A minibinder against the bacterial ribonuclease P protein component

Target sequence: MIARALRLRRPFEFERVRKQGRSWATPLVVMAVLPNDLEHNRYGFAVGRRIGKATARNRVKRWMREAVRHLHPRLRQGYDIVFIARGAVASPDVTYHQVFDAIATLTARAKLQTAAPAPPASGTRGTPE

Starting binder: QPPPTYTREDFERIISRIFAFIARAMRRAEAAGEEDEDEDVEYEPESEEEEEELEELWRLLDSMIRYLDEQEARAAQ

Predicted complex (target, then binder):
């Protein structure tokens, strides 16, 4: 769960990020980023009602929050960040890992990550399983 | 050489228009007293015109993402 102090939920907050921020997108998620003057990031999450039923919409919101909660300690601080779920994210074929990977990719492209993800294991040679 | 179909400026403009729809929906909910401080934002168009515009914006964004994916694939050859 992301703490309330770290949440963006007001229209004017989204509007500032829209007007002054920069954006990135994958087929599943759009992200927009604007520096703030705080010592911490704030996160907003938006889901269109047309992407699916209430159960699917709640699942997508939960997945995006959990992905961000996991990444938060590894992100540069001092940014307002808005995530918008795209319709494809509600497909029954989409998994939490795909949502996490989308958000991780977006934050990496925006140069927000402070530490590289652990590299894949180098066991392609000489490590039988 | 013809210019690329989509530029970075085109991309940002489309996303900005999508955000504008979201901000408008948020203001409508705030004015109607429907906001919930503990919930993430949900939005939908209020008119056929808004719906058509939003659908077009999403289609354009899909085209831009496919275009960028194709550019990356060509660069990897």
């Amino acid at each position: 769960m992301i703490a309330r102090a770290l949440r963006l939920r007001r229209p004017f907050e989204f509007e500032r990020v829209r007007k002054q921020g920069r954006s990135w997108a994958t087929p599943l998620v759009v992200m927009a980023v604007l520096p703030n003057d705080l010592e911490h990031n704030r996160y907003g999450f938006a889901v269109g009602r047309r992407i699916g039923k209430a159960t699917a919409r709640n699942r997508v919101k939960r997945w995006m929050r959990e992905a961000v909660r996991h990444l938060h300690p590894r992100l540069r601080q001092g940014y307002d960040i808005v995530f918008i779920a795209r319709g494809a994210v509600a497909s029954p074929d989409v998994t939490y890992h795909q949502v996490f990977d989308a958000i991780a990719t977006l934050t990496a492209r925006a140069k927000l990550q402070t530490a590289a993800p652990a590299p894949p294991a180098s066991g392609t040679r000489g490590t039988p399983e | 050489q013809p210019p690329p179909t989509y530029t970075r400026e085109d991309f940002e403009r489309i996303i900005s228009r999508i955000f504008a729809f979201i901000a408008r929906a948020m203001r409508r909910a705030e004015a109607a007293g429907e906001e919930d401080e503990d919930e993430d934002v949900e939005y939908e168009p209020e008119s056929e015109e808004e719906e058509e515009e939003l659908e077009e914006l999403w289609r354009l964004l899909d085209s831009m993402i496919r275009y960028l994916d194709e550019q990356e694939a060509r660069a990897a050859q």

Every structure and outcome here comes from computational prediction, and none from an assay.

1. The first mutant changed binder tyrosine 43 to phenylalanine. Tyr43, on the binder's strand, lay against target Ala46, Val47 and Gly48 and made backbone hydrogen bonds with Val47 and Arg49. Predicted binding did not move, and the starting design remained the parent. Phe43 kept all these contacts and added target Ile84, so the hydroxyl appeared dispensable.

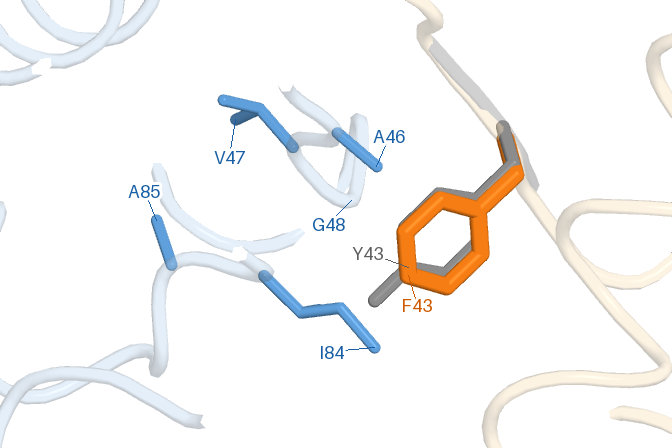
Tyrosine 43 to phenylalanine beside target Ala46, Val47, Gly48 and Ile84, with the old side chain gray, the new one orange and target residues blue. Throughout, dashed lines are the polar contacts of just the one model drawn; the text counts only contacts that most of the models share.

2. Binder glutamate 35 to alanine altered a loop residue with no steady target contact. The computed call was no difference, and the parent stood. Ala35 also stayed clear of the target, which suggested that this particular charge contributed little.

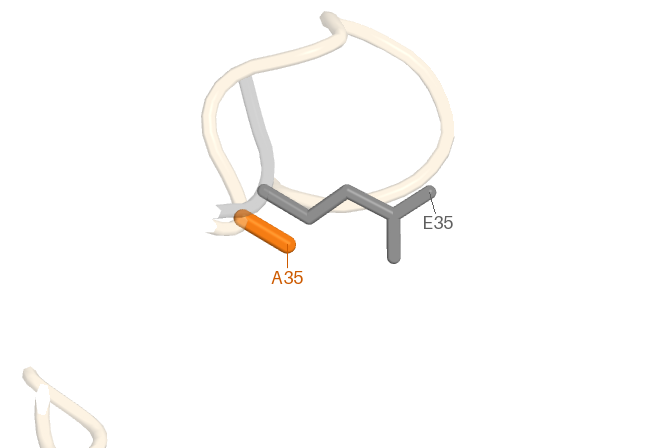
Glutamate 35 to alanine, with no target residue near enough to draw.

3. Binder arginine 24 to alanine fell in the first helix, at a position that did not engage the target. The mutant was predicted to equal the parent and was not kept. Ala24 made no lasting contact either. Removing a positive charge can help against an arginine-rich partner, but this one was probably too remote.

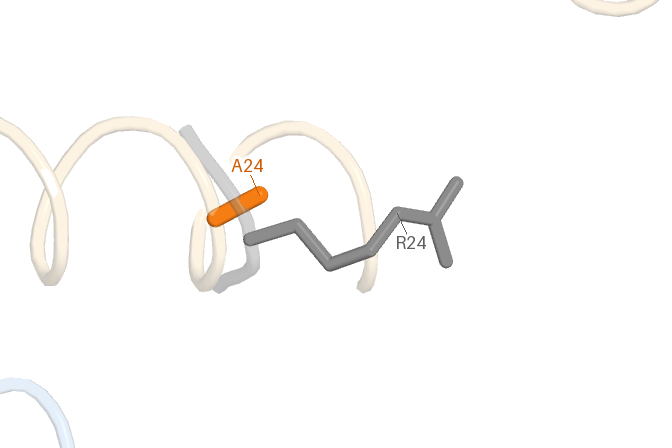
Arginine 24 to alanine, with no target residue in range.

4. Binder isoleucine 65 to valine shortened a second-helix side chain that rested on target Ala25. Modelled binding was unaffected, so Ile65 stayed. Valine only grazed target Ala25, Pro27 and Arg86, implying that close packing here mattered little.

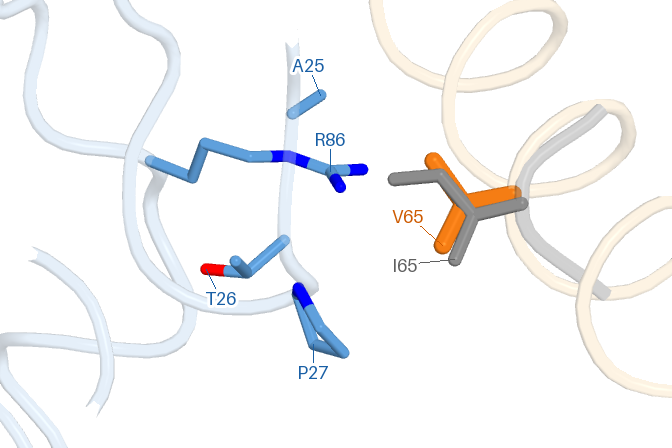
Isoleucine 65 to valine near target Ala25, Thr26, Pro27 and Arg86.

5. Binder glutamate 42 to arginine reversed a charge on the strand. Glu42 formed salt bridges with target Arg49, Arg57 and Lys61 and lay along both arginines. The complex was predicted to be far looser than the parent's, and the substitution was dropped. Arg42 lost all three bridges and merely brushed target Val47, while neighboring binder Tyr43 lost its backbone hydrogen bond to that residue. A positive side chain facing this basic cluster probably replaced attraction with repulsion and disturbed the strand pairing too.

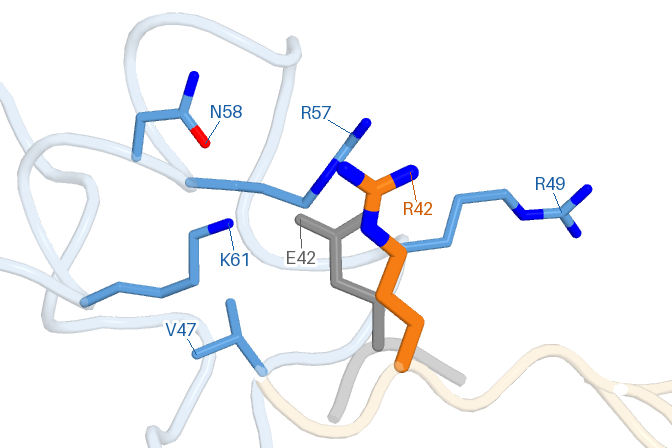
Glutamate 42 to arginine among target Val47, Arg49, Arg57, Asn58 and Lys61.

6. Binder glutamate 39 to glutamine neutralized a loop residue that only skimmed target Arg7 and Arg9. The mutant was classed as neutral for predicted affinity and set aside. Gln39 was similarly marginal, lightly touching those arginines and Lys61. With no steady salt bridge to begin with, there was presumably little to lose.

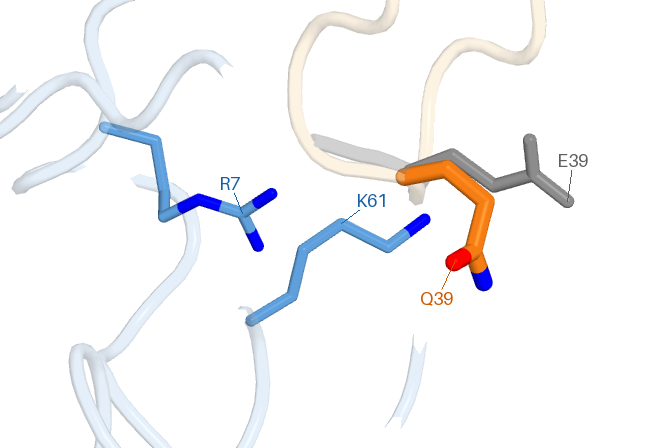
Glutamate 39 to glutamine near target Arg7 and Lys61.

7. Binder isoleucine 15 to threonine put a hydroxyl where the first helix met target Ser23 and Val30. It made no appreciable difference to computed binding, and the parent was retained. Thr15 gave up Val30 but hydrogen bonded to Ser23, and binder Glu12 gained a salt bridge with target Arg22. The polar gains may have offset the lost hydrophobic contact.

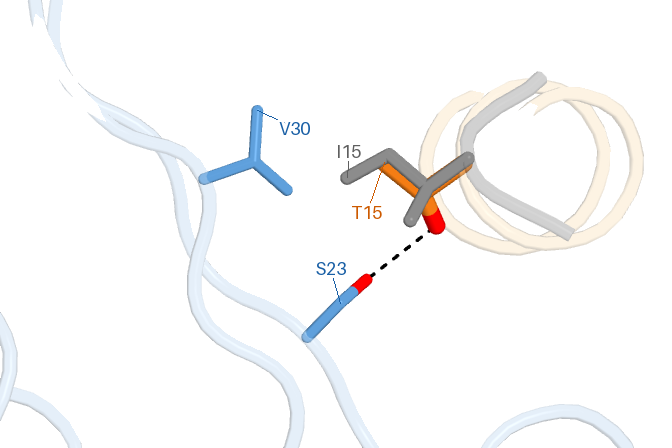
Isoleucine 15 to threonine beside target Ser23 and Val30.

8. Binder phenylalanine 19 to methionine changed a first-helix residue nestled against target Arg18, Ala32, Val82 and Ile84. The prediction came out better, and this mutant became the parent. Met19 kept the first three contacts and reached Val17, though it touched Ile84 less consistently. Elsewhere, the backbone of binder Asp38 gained a hydrogen bond to target Arg7. A flexible hydrophobic chain may fit this hollow between helix and sheet better than a rigid ring. Val17 alone seemed an insufficient explanation, since Phe19 had reached it in mutants 1 and 3 without benefit.

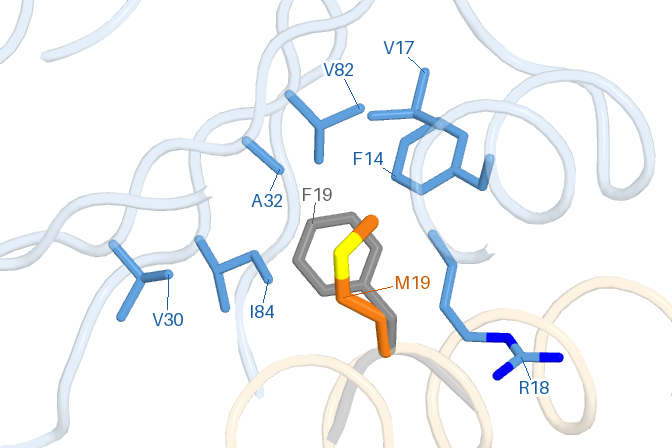
Phenylalanine 19 to methionine among target Val17, Arg18, Ala32, Val82 and Ile84.

9. Binder arginine 27 to tyrosine replaced a first-helix residue that leaned on target Pro11. The mutant was expected to match the Met19 parent and was not adopted. Tyr27 kept Pro11 and also lay against Glu15. Either an aliphatic stem or an aromatic ring could apparently cover the proline.

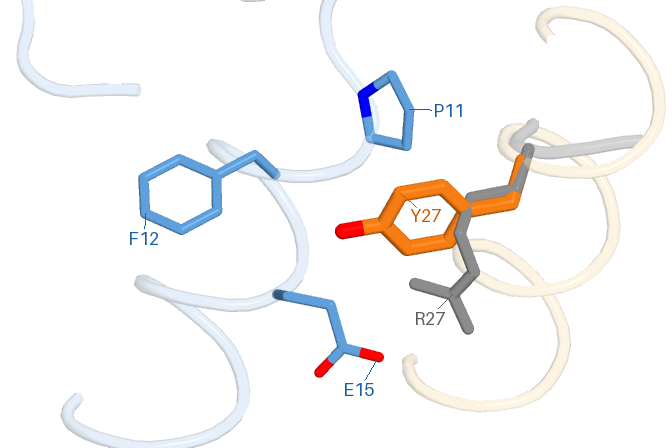
Arginine 27 to tyrosine near target Pro11, Phe12 and Glu15.

10. Binder tyrosine 43 to phenylalanine was tried on the Met19 parent, where Tyr43 still lay along target Ala46, Val47 and Gly48. Predicted binding was unaffected, and tyrosine stayed. Phe43 again added target Ile84 and preserved the backbone pairing, which does not involve the hydroxyl.

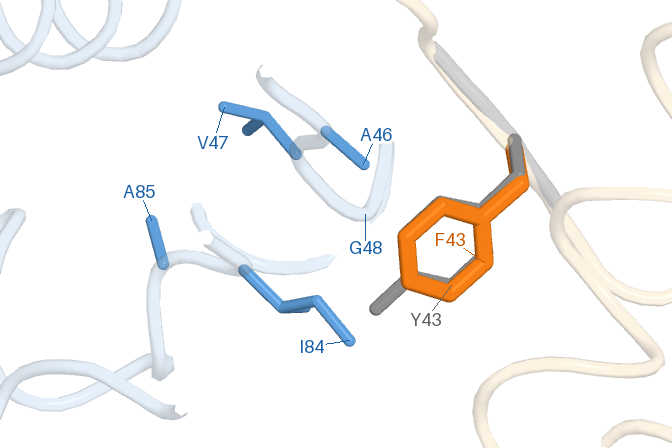
Tyrosine 43 to phenylalanine in the Met19 binder, beside target Ala46, Val47, Gly48 and Ile84.

11. Binder alanine 20 to aspartate introduced a charge where the first helix touched target Arg18. The modelled complex was no tighter or looser, so the parent stood. Asp20 lay against Arg18 without forming a salt bridge and came close to target Glu15. Attraction to one neighbor may have been cancelled by repulsion from the other.

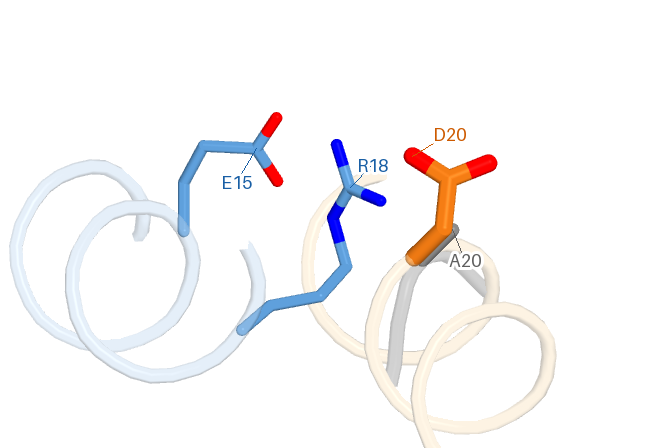
Alanine 20 to aspartate near target Glu15 and Arg18.

12. Binder aspartate 40 to glycine removed a loop side chain that formed salt bridges with target Arg7 and Arg65 and also contacted Phe45 and Lys61. Predicted affinity was about the same, and Asp40 was retained. Gly40 made only glancing contacts, and binder Glu37 lost its bonds to target Arg4 and Arg9. Binder Glu39 and Glu42 settled against target Lys61, perhaps compensating in part, but the contacts did not really explain why such losses were tolerated.

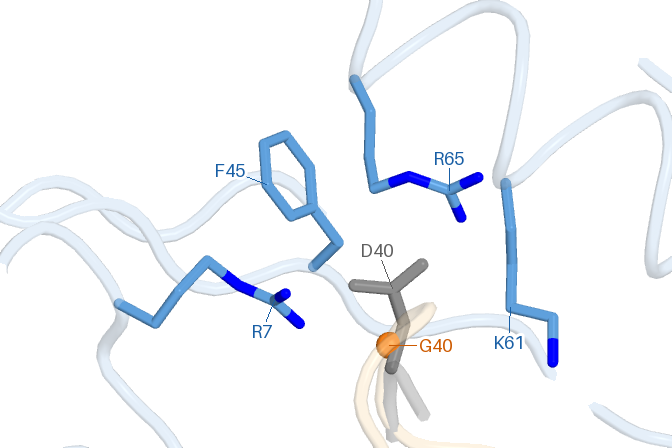
Aspartate 40 to glycine near target Arg7, Phe45, Lys61 and Arg65.

13. Binder glutamate 44 to alanine trimmed the residue just past the strand, which rested on target Arg49. Computed binding did not shift, and the substitution was not carried forward. Ala44 still touched Arg49, so the contact seemed not to need a carboxylate. The hydrogen bond from binder Asp38 to target Arg7 vanished, as it had in mutants 10 and 11, again at no evident cost.

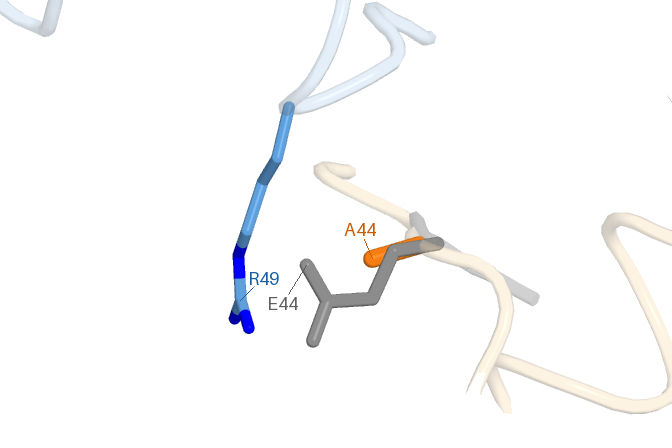
Glutamate 44 to alanine beside target Arg49.

14. Binder arginine 8 to lysine altered the start of the first helix, where Arg8 hydrogen bonded to the backbone of target Ser23 and sat near the like charge of Arg22. The predicted call was no difference, leaving the parent in place. Lys8 lost the hydrogen bond and remained near Arg22, suggesting that the bond was worth little.

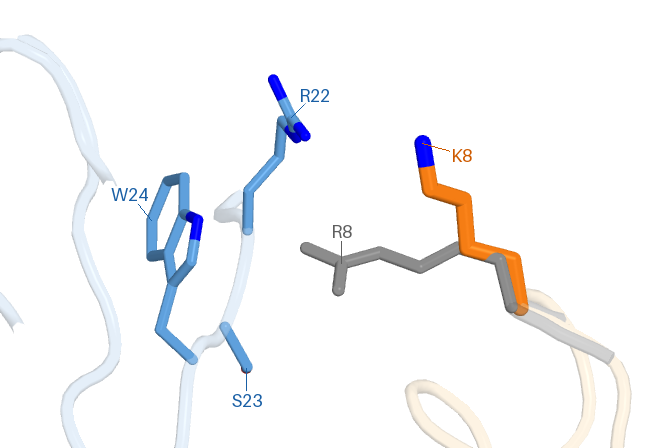
Arginine 8 to lysine near target Arg22, Ser23 and Trp24.

15. Binder phenylalanine 11 to glutamine made a polar residue of a first-helix ring that lay across target Ser23, Trp24 and Ala25. The mutant was predicted to bind better and became the parent, with Met19 retained. Gln11 hardly reached Trp24 and Ala25, so the gain was probably indirect. Binder Arg8 lost both its unfavorable approach to target Arg22 and its hydrogen bond to Ser23, while binder Glu12 exchanged one hydrogen bond to Ser23 for a salt bridge with Arg22. Removing the ring may have let this end of the helix settle with better-matched charges. The bridge had also appeared in mutant 7 without a net gain, so it may not have been enough alone.

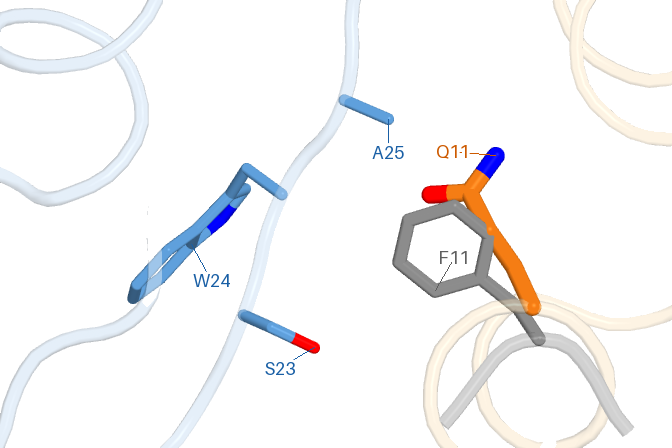
Phenylalanine 11 to glutamine beside target Ser23, Trp24 and Ala25.

16. Binder alanine 23 to isoleucine enlarged a first-helix residue that made only faint contact with target Pro11 and Glu15. Modelled binding was unchanged from the Gln11/Met19 parent, which was kept. Ile23 lay against target Phe14, Glu15 and Arg18, and binder Arg27 and Glu39 gained salt bridges with target Glu15 and Lys61, respectively. Binder Met19 lost target Ile84, however, so the added bulk may have redistributed the packing without improving it.

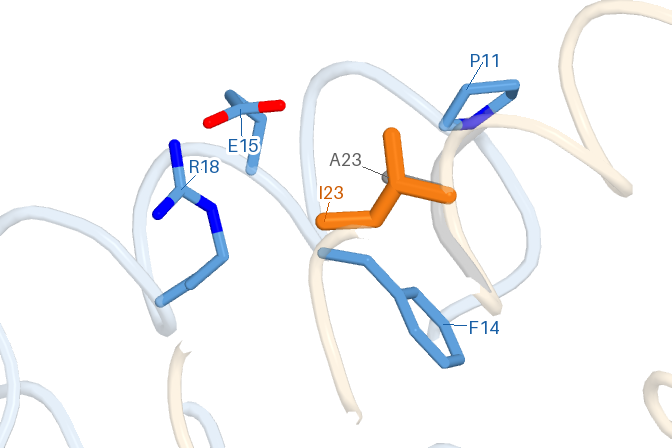
Alanine 23 to isoleucine among target Pro11, Phe14, Glu15 and Arg18.

17. Binder tyrosine 43 to phenylalanine was tested on the Gln11/Met19 parent, with Tyr43 still covering target Ala46, Val47 and Gly48. The complex was predicted to be no different, and the parent stood. Phe43 held the backbone pairing and picked up target Ile84, while binder Met19 lost it. In all three backgrounds, the two aromatic residues appeared interchangeable.

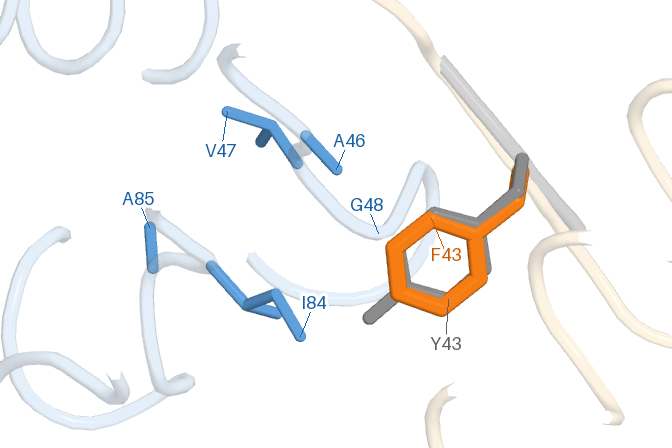
Tyrosine 43 to phenylalanine in the Gln11/Met19 binder, beside target Ala46, Val47, Gly48 and Ile84.

The best design was mutant 15, which combined phenylalanine 19 to methionine with phenylalanine 11 to glutamine. Its interface was modelled with confidence, and it was predicted to bind far better than the starting design.

Final binder: QPPPTYTREDQERIISRIMAFIARAMRRAEAAGEEDEDEDVEYEPESEEEEEELEELWRLLDSMIRYLDEQEARAAQ

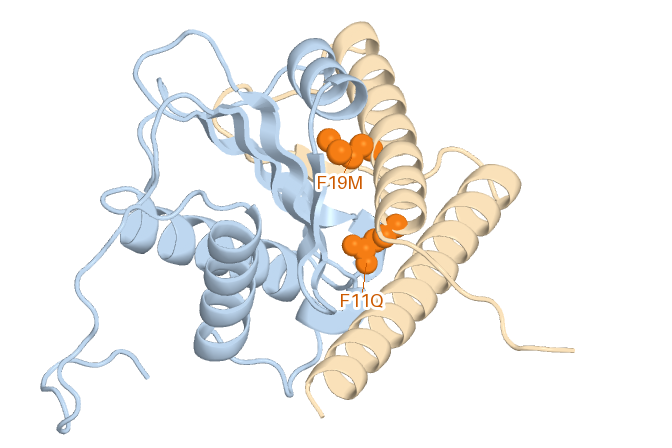
The final complex, with the target pale blue, the binder pale orange and the side chains that differ from the start as orange spheres.

The predictions favored a binder whose strand, at Val41 and Tyr43, paired with the backbone of target Phe45, Val47 and Arg49. Binder position 43 accepted either aromatic residue tested, and position 42 favored glutamate facing target Arg49, Arg57 and Lys61. Arginine at 42 was the clearest thing to avoid.

On the binder's first helix, the predictions favored methionine over phenylalanine at 19, against target Val17, Arg18, Ala32 and Val82. They also preferred glutamine to phenylalanine at 11, with nearby Glu12 bridging to target Arg22. Binder Ile22, Met26 and Trp58 supplied further hydrophobic contact, and Glu51 and Asp62 paired with target Arg50 and Arg86, but none of these was varied. The acids at binder positions 35, 39, 40 and 44 could each be removed with little predicted effect, and extra contacts at 23 and 27 brought no gain. On this basic target, the placement of a charge appeared to matter more than the number of contacts.